# A nanobody against a Flavobacterium RelE/ParE family toxin

The target is a RelE/ParE family toxin from a type II toxin-antitoxin system of Flavobacterium, and the sequence used may be just one domain of it. The site combines helical surfaces with a short strand near the N-terminus, mixing hydrophobic, polar and charged side chains. The binder is a 121-residue nanobody. All structures and effects on binding here are a model's predictions, presumably reasonable but not measured.

Target sequence: MIRKVIISSKAQNSLVEIAGYIENKFSVNARIIFMKKFRDSVLIASENPKIFPLSLNDKKLHKCVVTKQTSFLYKFNPTKLEIISIFDTRQNPNKIKKDIK

Starting nanobody: EVQLVESGGGLVQPGGSLRLSCAASGRTFSTYAMGWFRQAPGKGRELVASIRAGSGETYYPDSVEGRFTISRDNAKRMVYLQMNSLRAEDTAVYYCAADDQPRYTGIFLYWGQGTQVTVSS

Predicted starting complex, target first:
Amino acid sequence: MIRKVIISSKAQNSLVEIAGYIENKFSVNARIIFMKKFRDSVLIASENPKIFPLSLNDKKLHKCVVTKQTSFLYKFNPTKLEIISIFDTRQNPNKIKKDIK
Amino acid sequence: EVQLVESGGGLVQPGGSLRLSCAASGRTFSTYAMGWFRQAPGKGRELVASIRAGSGETYYPDSVEGRFTISRDNAKRMVYLQMNSLRAEDTAVYYCAADDQPRYTGIFLYWGQGTQVTVSS
């Protein structure tokens, strides 16, 4: 059964900020490539959520590494995948501790 | 691949209403998730509405909930954003967005060129 994907408001805002950064720094095409990788990683997690390891910072959450710079934290049950936060190393590292709470 | 063209932006007074339209290209429009983002001067883009393929389930952030309504017409390949009770802080460029993957994830690959909405006395 395929899980419904739910993205928190905080995670959605972070994703848009990261995508905007990539577009501005590199190109529209670079943003599309990044967003496709992100979307495809979310689909993988929603179908097989145990494939990615538990987060070292919060063992209740799993961490999916999308690129060298971008990861997301999620939790799941049989019907849902909930994206809690998105971390990007080009942003402030302390932001991830606040989002995990 | 997917081309999006927004229209219907303009100048409106506070408390007024405006309807944005988005024409989408693509042979399988009915399977696309659609959304609207906005970008105010000096700020990042924020999602203000989305609508799922299939179910038609919608999402709105608190800042526009109750004032904005997204809808779609699959036969015409159109997405609309009805904006009511407009405020000065709604002033922004509004972008239509689409994901060509039929399964909804809240993640959008394609964005239009934008249409300006200005709420001013």
């Amino acid at each position: 059964m395929i899980r419904k994907v739910i993205i928190s408001s905080k995670a959605q805002n972070s994703l848009v900020e990261i995508a905007g950064y990539i577009e501005n720094k590199f190109s529209v095409n670079a943003r599309i490539i990044f967003m496709k990788k992100f979307r495809d990683s979310v689909l993988i997690a929603s179908e097989n959520p145990k494939i990615f390891p538990l987060s070292l910072n919060d063992k209740k959450l799993h961490k999916c590494v999308v690129t060298k710079q971008t990861s997301f934290l999620y939790k799941f049950n049989p019907t849902k995948l909930e994206i809690i936060s998105i971390f990007d190393t080009r942003q402030n590292p302390n932001k991830i501790k606040k989002d995990i709470k | 691949e997917v081309q999006l063209v927004e229209s219907g932006g303009g100048l409106v007074q506070p408390g007024g209403s405006l309807r944005l339209s988005c024409a989408a290209s693509g042979r399988t429009f009915s399977t696309y998730a659609m959304g609207w983002f906005r970008q105010a001067p000096g700020k990042g883009r924020e999602l203000v509405a989305s609508i799922r393929a299939g179910s038609g389930e919608t999402y709105y952030p608190d800042s526009v909930e109750g004032r904005f309504t997204i809808s779609r017409d699959n036969a015409k390949r159109m997405v609309y954003l009805q904006m009511n009770s407009l405020r000065a802080e709604d002033t922004a460029v509004y972008y239509c967005a689409a994901d060509d993957q039929p399964r909804y994830t809240g993640i959008f690959l394609y964005w239009g060129q934008g249409t300006q909405v200005t709420v001013s006395s």

Numbering runs sequentially along each chain, without an antibody scheme. In the starting model, the nanobody's CDR3 lies across the target's helical surface from Arg31 to Glu47. CDR2 reaches the target's Lys4 and Ser9, while framework residues meet its Gln12, Val16 and Arg31. Each candidate is built on the best design so far, the baseline, and compared with it.

## 1. Gln101Gly

Replacing Gln101 in CDR3 with glycine makes predicted binding stronger. The glutamine packs against the target's Arg39 and Leu43, whereas glycine only grazes Arg39. The binder's neighbouring Pro102 now settles against Leu43. Glycine may give the loop the freedom to bring in the proline ring, a good nonpolar partner for leucine. Gly101 enters the baseline.

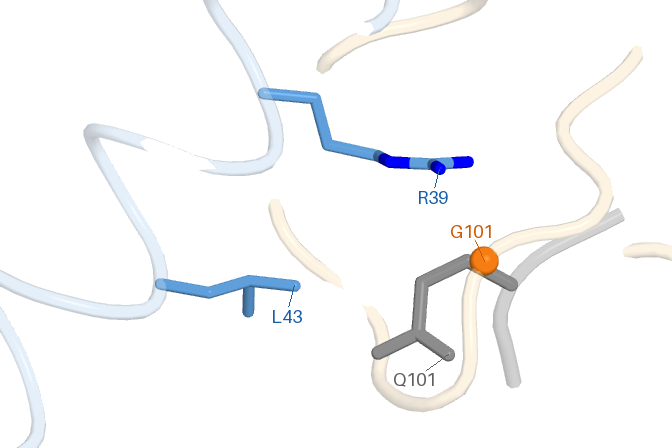
Gln101Gly beside the target's Arg39 and Leu43, with the old side chain in gray, the new residue in orange and target residues in blue. Each close-up shows one of several predicted models, with close polar atoms joined by dashes; only those that persist from model to model count as bonds in the text.

## 2. Asp99Gln

With glutamine in place of Asp99 in CDR3, predicted affinity falls sharply. The aspartate forms a salt bridge with the target's Arg39, but the longer, neutral glutamine finds no stable partner. The binder's Leu109 also loses its packing on Arg39, which suggests that the aspartate both balances the arginine's charge and positions it for other contacts. Asp99 stays.

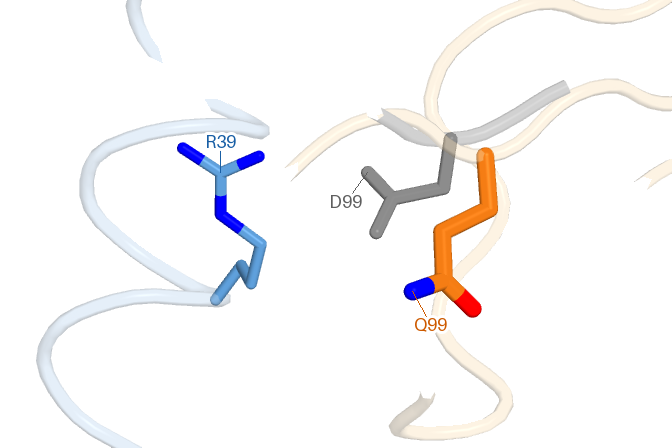
Asp99Gln shown with the target's Arg39.

## 3. Gly106Gln

Predicted binding is stronger when Gly106 in CDR3 becomes glutamine. Either residue makes a backbone hydrogen bond to the target's Gln12, so the differences lie elsewhere. The binder's framework Leu47 gains a backbone hydrogen bond to the target's Asn13. In CDR2, Arg52 now packs on the target's Lys4 and hydrogen-bonds to the backbone of its Val5, while in CDR3, Ile107 loses touch with the target's Leu15.

A residue less flexible than glycine may restrain the loop and subtly reseat the nanobody. The baseline now carries Gly101 and Gln106.

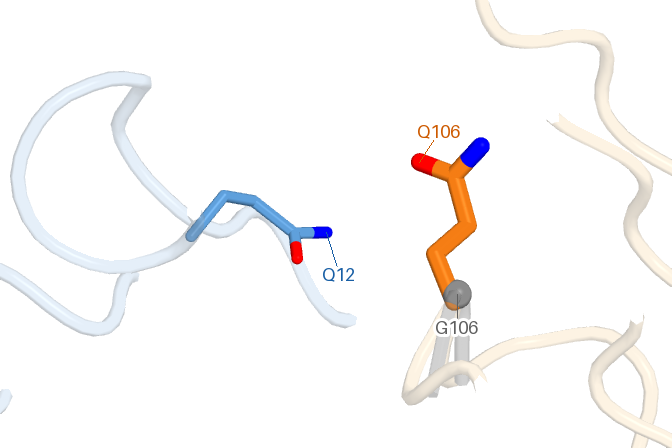
Gly106Gln next to the target's Gln12.

## 4. Phe108His

Histidine at CDR3 position 108 makes predicted binding much weaker. The baseline's phenylalanine packs on the target's Gln12, but the variant cannot be placed reliably on the target, so its contacts are unknown. Histidine is smaller and more polar, and may be a poor replacement for a hydrophobic ring that could also support the loop. The baseline keeps Phe108.

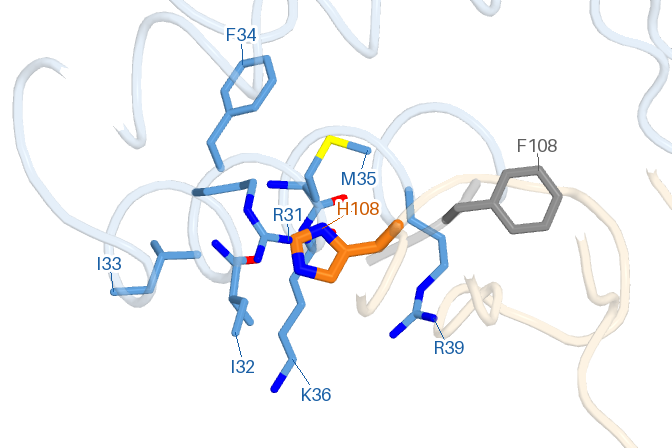
Phe108His, with the variant laid onto the earlier pose and the target's Arg31 to Lys36 and Arg39 drawn.

## 5. Arg52Tyr, Asp100Arg and Leu109Phe

This candidate combines Arg52Tyr in CDR2 with Asp100Arg and Leu109Phe in CDR3, and predicted affinity drops steeply. In the baseline, Arg52 contacts the target's Lys4 and Val5, and Asp100 forms a salt bridge with its Arg39. The binder's Leu109 packs on the target's Met35, Lys36 and Arg39, with a backbone hydrogen bond to Arg31.

The variant has no dependable pose. A positive charge facing Arg39 is an obvious suspect, but the ring at 109 or the loss of Arg52 could also be responsible. None of the substitutions is kept.

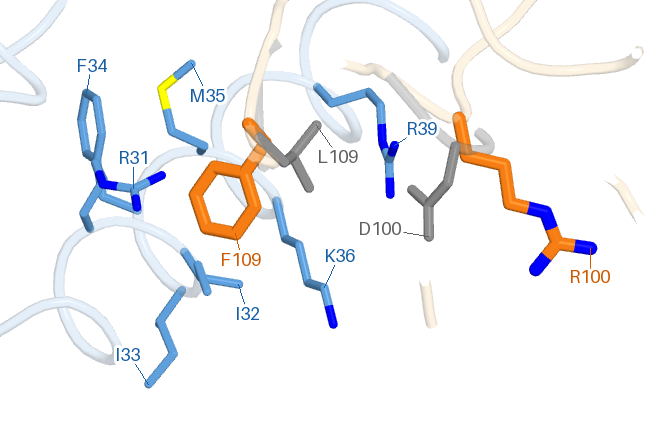
Leu109Phe and Asp100Arg, with the variant overlaid on the earlier pose near the target's Arg31 to Lys36 and Arg39.

## 6. Thr28Ser, Tyr59His and Tyr104Ser

Together, Thr28Ser in CDR1, Tyr59His in CDR2 and Tyr104Ser in CDR3 raise predicted affinity. Positions 28 and 104 have no lasting contact with the target before or after. His59 keeps the tyrosine's hydrogen bond to the target's Ser9, as its ring nitrogens allow, but no longer packs against it.

Within CDR3, Arg103 adds packing on the target's Glu47, Ile107 regains its Leu15, and Thr105 leaves its Arg39. The loop seems to adjust a little, though the gain cannot be assigned to any one substitution. All three join the baseline.

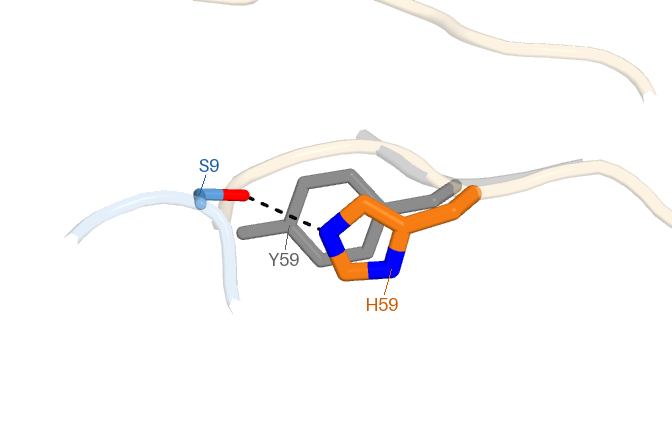
Tyr59His beside the target's Ser9.

## 7. Asp99Asn

Predicted binding is far weaker with asparagine at CDR3 position 99. The aspartate's salt bridge to the target's Arg39 is no longer possible, and no trustworthy pose emerges. Asparagine is almost the same size and shape as aspartate, so this result and Asp99Gln together point to the negative charge as the property that matters. The aspartate is retained.

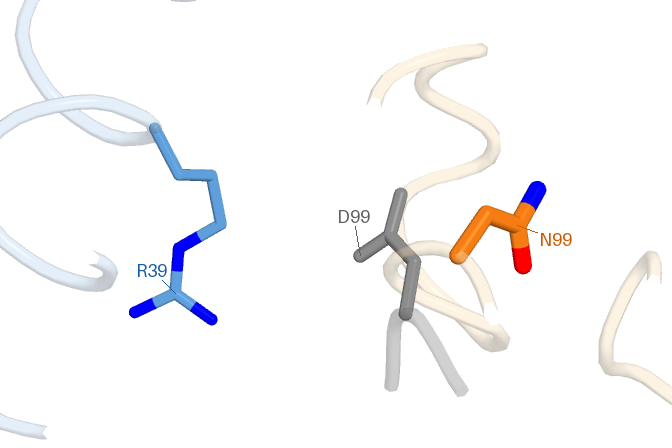
Asp99Asn with the target's Arg39.

## 8. Arg52Lys

Exchanging Arg52 in CDR2 for lysine lowers predicted affinity. Both residues put a positive charge close to the target's Lys4, but arginine also packs on that lysine and hydrogen-bonds to the backbone of the target's Val5. Lys52 does neither, although the binder's framework Phe37 picks up the target's Gln12.

Arginine's reach and broad guanidinium group probably earn contacts that offset the repulsion, whereas lysine brings only the charge. The baseline is unchanged.

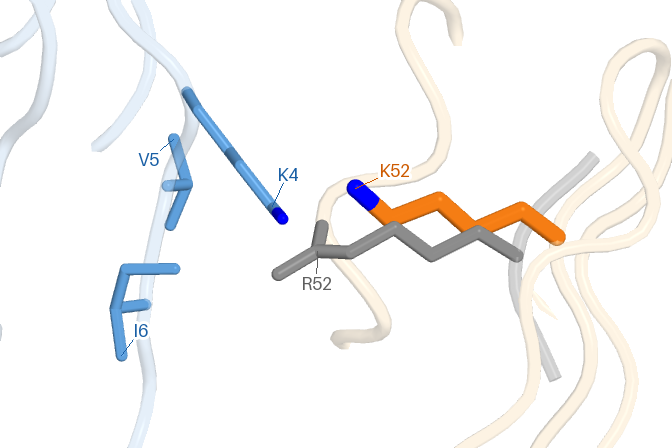
Arg52Lys alongside the target's Lys4, Val5 and Ile6.

## 9. Leu109Tyr

Tyrosine for Leu109 in CDR3 causes a large fall in predicted affinity. Locally it looks comfortable. It keeps the backbone hydrogen bond to the target's Arg31 and the packing on Met35, Lys36 and Arg39, and adds a hydrogen bond to the Met35 backbone.

The cost appears along the loop. The binder's Asp99 loses its salt bridge to the target's Arg39, Pro102 comes off Leu43, and Arg103 stops packing on Glu47. The larger ring plausibly disturbs Arg39 and the loop around it, outweighing the new hydrogen bond. Leu109 remains.

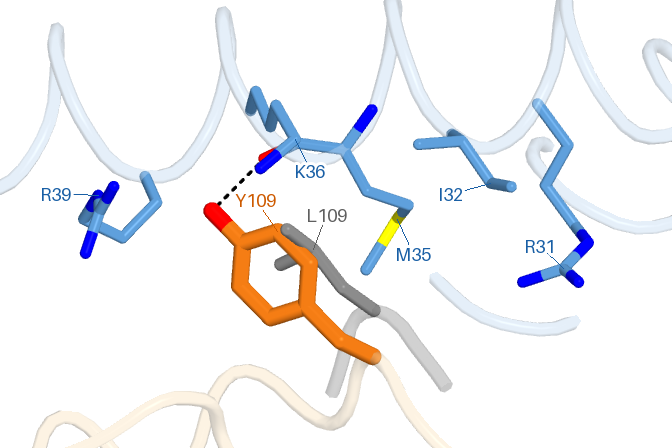
Leu109Tyr among the target's Arg31, Ile32, Met35, Lys36 and Arg39.

## 10. Arg52Lys, Glu57Gln and Gly101Trp

Pairing Arg52Lys and Glu57Gln in CDR2 with Gly101Trp in CDR3 weakens predicted binding greatly. Lys52 again lacks the arginine's contacts with the target's Lys4 and Val5, and neutral Gln57 gives up the glutamate's salt bridge to Lys4. That leaves a like charge near Lys4 without its former counterweight.

Trp101 packs on the target's Arg39 and Leu43, but the binder's Pro102 and Arg103 both lose Leu43, perhaps crowded out. In the framework, Phe37 replaces Leu47 against the target's Gln12. The fall exceeds that for Arg52Lys alone, so one or both of the other substitutions probably add to it. The candidate is dropped.

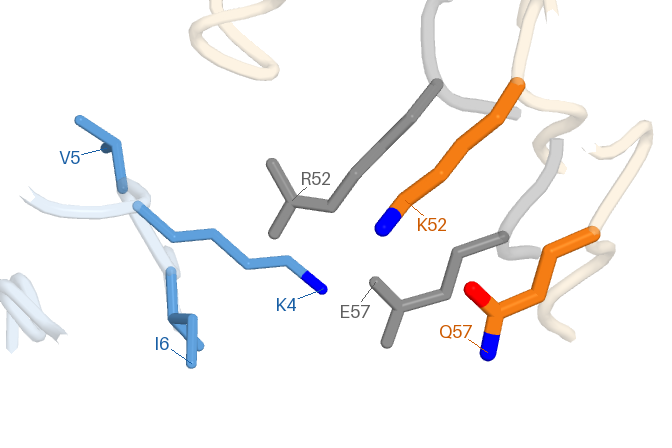
Arg52Lys and Glu57Gln near the target's Lys4, Val5 and Ile6.

## 11. Asp99Leu

When Asp99 in CDR3 becomes leucine, predicted affinity is much lower. Leucine offers neither charge nor side-chain hydrogen bonds to the target's Arg39, and the model finds no convincing placement for the nanobody. As with the amides, the missing carboxylate is the simplest explanation. Asp99 is kept.

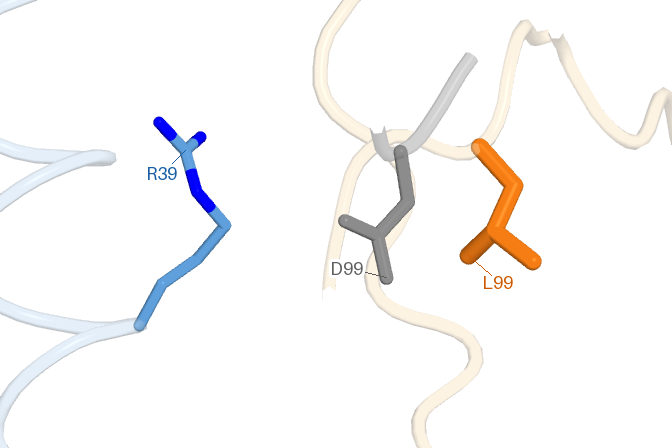
Asp99Leu and the target's Arg39.

## 12. Arg103Thr, Phe108Leu and Tyr110Trp

These three CDR3 substitutions, Arg103Thr, Phe108Leu and Tyr110Trp, leave predicted binding far weaker. Arg103 packs on the target's Ile2, Leu43 and Glu47 and forms a salt bridge with that glutamate, while the short threonine holds none of them. Leu108 merely brushes the target's Gln12 and Met35, where phenylalanine packs on Gln12. Trp110 keeps the tyrosine's contact with the target's Ile32 and adds Lys36.

The binder's Phe37 gains the target's Gln12, but Thr105 loses Val5, and Ile107 loses Ile7 and Val42. The loop appears to loosen broadly, and the individual substitutions cannot be judged separately. The baseline stands.

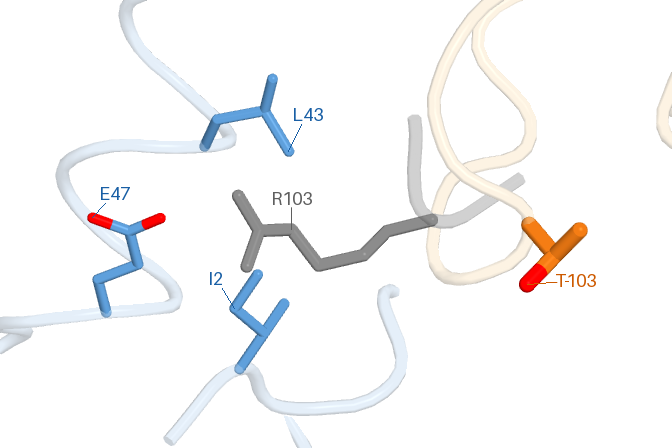
Arg103Thr with the target's Ile2, Leu43 and Glu47.

## 13. Phe108Ile

Predicted affinity falls a long way with isoleucine at CDR3 position 108. Phenylalanine rests against the target's Gln12, whereas the variant's position on the target is too uncertain to read contacts from. Isoleucine is hydrophobic but branched, and histidine is aromatic but polar, so the position seems to need a large, flat, nonpolar ring. Phe108 stays in place.

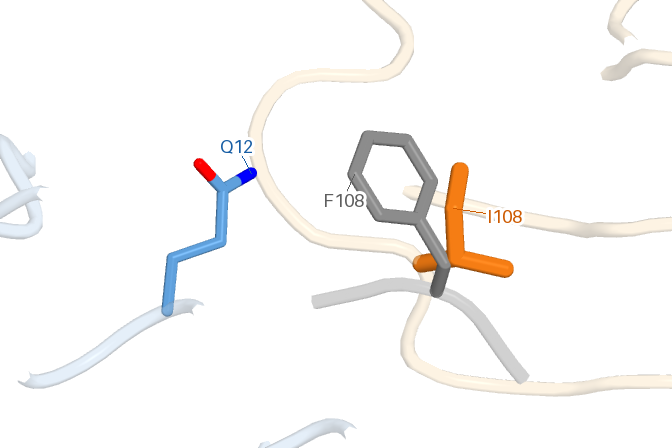
Phe108Ile beside the target's Gln12.

## 14. Leu109Glu

Glutamate in place of Leu109 in CDR3 makes predicted binding much weaker. The target's nearby Arg31, Lys36 and Arg39 might seem to invite an acid, yet the variant yields no reliable complex. Leucine packs on Met35 and probably on the hydrocarbon stems of Lys36 and Arg39, so this patch may act as a nonpolar surface where burying a carboxylate is costly. The baseline retains leucine.

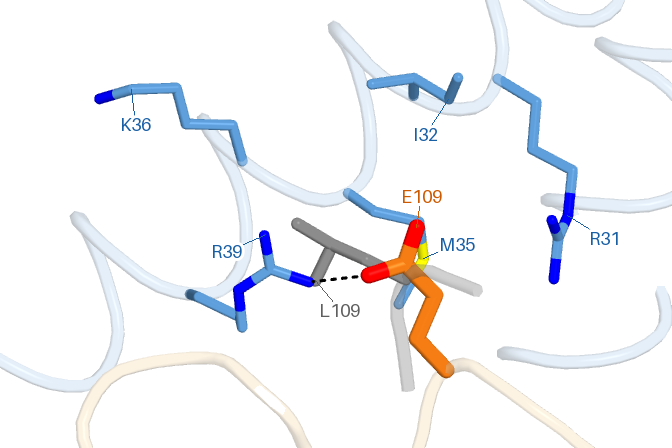
Leu109Glu with the target's Arg31, Ile32, Met35, Lys36 and Arg39.

## 15. Thr105Asn

Changing Thr105 in CDR3 to asparagine reduces predicted affinity sharply. Threonine packs on the target's Val5 and Leu43. Asparagine keeps only Val5, and the binder's Pro102 also slips off Leu43. Threonine's methyl-bearing branch likely suits this hydrophobic spot better than an amide, and may help shape the loop. The substitution is not carried forward.

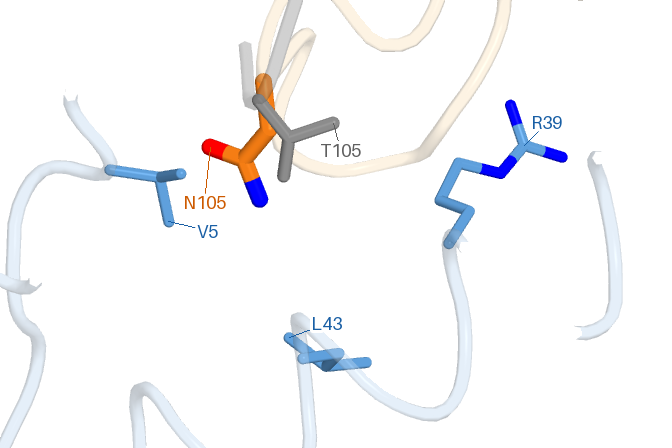
Thr105Asn near the target's Val5, Arg39 and Leu43.

## 16. Arg52Tyr, Arg103Leu and Thr105Gly

With Arg52Tyr in CDR2 and Arg103Leu and Thr105Gly in CDR3, predicted binding is far weaker. Tyr52 loses the arginine's hold on the target's Lys4 and Val5. Leu103 gives up the target's Ile2 and the Glu47 salt bridge, packing instead on Val5, Arg39, Val42 and Leu43. Gly105 leaves Val5 and Leu43 and only skims the target's Gln12.

The binder's Pro102 now reaches the target's Arg39, and Gln106 hydrogen-bonds to the backbones of Val5 and Ile7. However, Glu57 and Asp100 lose their salt bridges to the target's Lys4 and Arg39, and Ile107 loses its Val42. The new contacts apparently cannot make up for these losses, though no single substitution can be blamed. None is adopted.

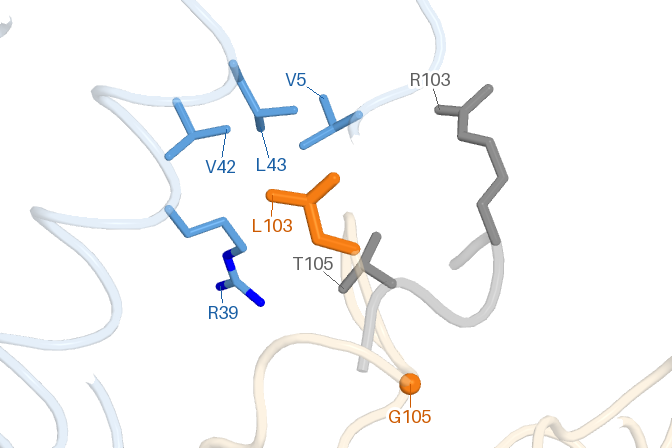
Arg103Leu and Thr105Gly, with the old binder laid onto the new pose beside the target's Val5, Arg39, Val42 and Leu43.

## The resulting design

The best design is candidate 6, carrying Thr28Ser, Tyr59His, Gln101Gly, Tyr104Ser and Gly106Gln. Its predicted binding is much stronger than that of the starting nanobody, and its interface is modelled with confidence.

Final nanobody: EVQLVESGGGLVQPGGSLRLSCAASGRSFSTYAMGWFRQAPGKGRELVASIRAGSGETHYPDSVEGRFTISRDNAKRMVYLQMNSLRAEDTAVYYCAADDGPRSTQIFLYWGQGTQVTVSS

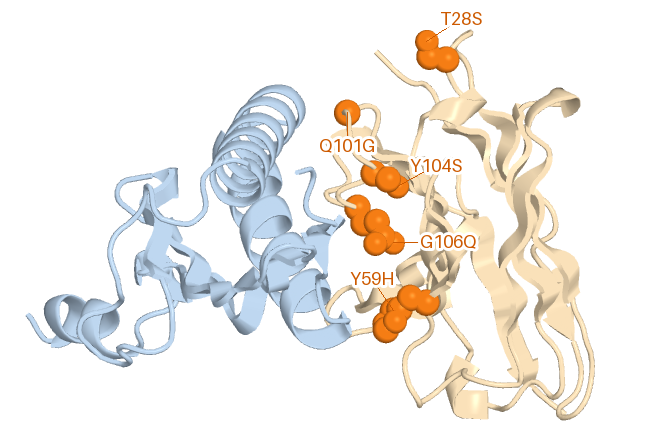
The whole final complex, with the target in pale blue, the binder in pale orange and side chains that differ from the start as orange spheres.

## What this target wants from a binder

The predictions favor a CDR3 built around the target's Arg39, with aspartate at binder position 99. Asp100 also pairs with Arg39, and Arg103 with the target's Glu47, although these were only changed in combinations. The favored nonpolar contacts come from Thr105 on the target's Val5 and Leu43, Phe108 on its Gln12, and a medium-sized aliphatic Leu109 on its Met35, Lys36 and Arg39. The binder's Ile107, never varied, covers the target's Ile7, Leu15, Phe38, Arg39 and Val42.

Glycine at 101 and glutamine at 106 are favored, apparently for how they seat neighbouring residues. In CDR2, the predictions prefer Arg52 against the target's Lys4 and Val5 backbone, in a design where Glu57 pairs with Lys4 and His59 hydrogen-bonds to the target's Ser9.

They argue against neutralizing Asp99, replacing Phe108 with histidine or isoleucine, putting tyrosine or glutamate at 109, and using asparagine at 105 or lysine at 52. An added local contact is a poor bargain in these models when it comes at the cost of the surrounding salt bridges and packing.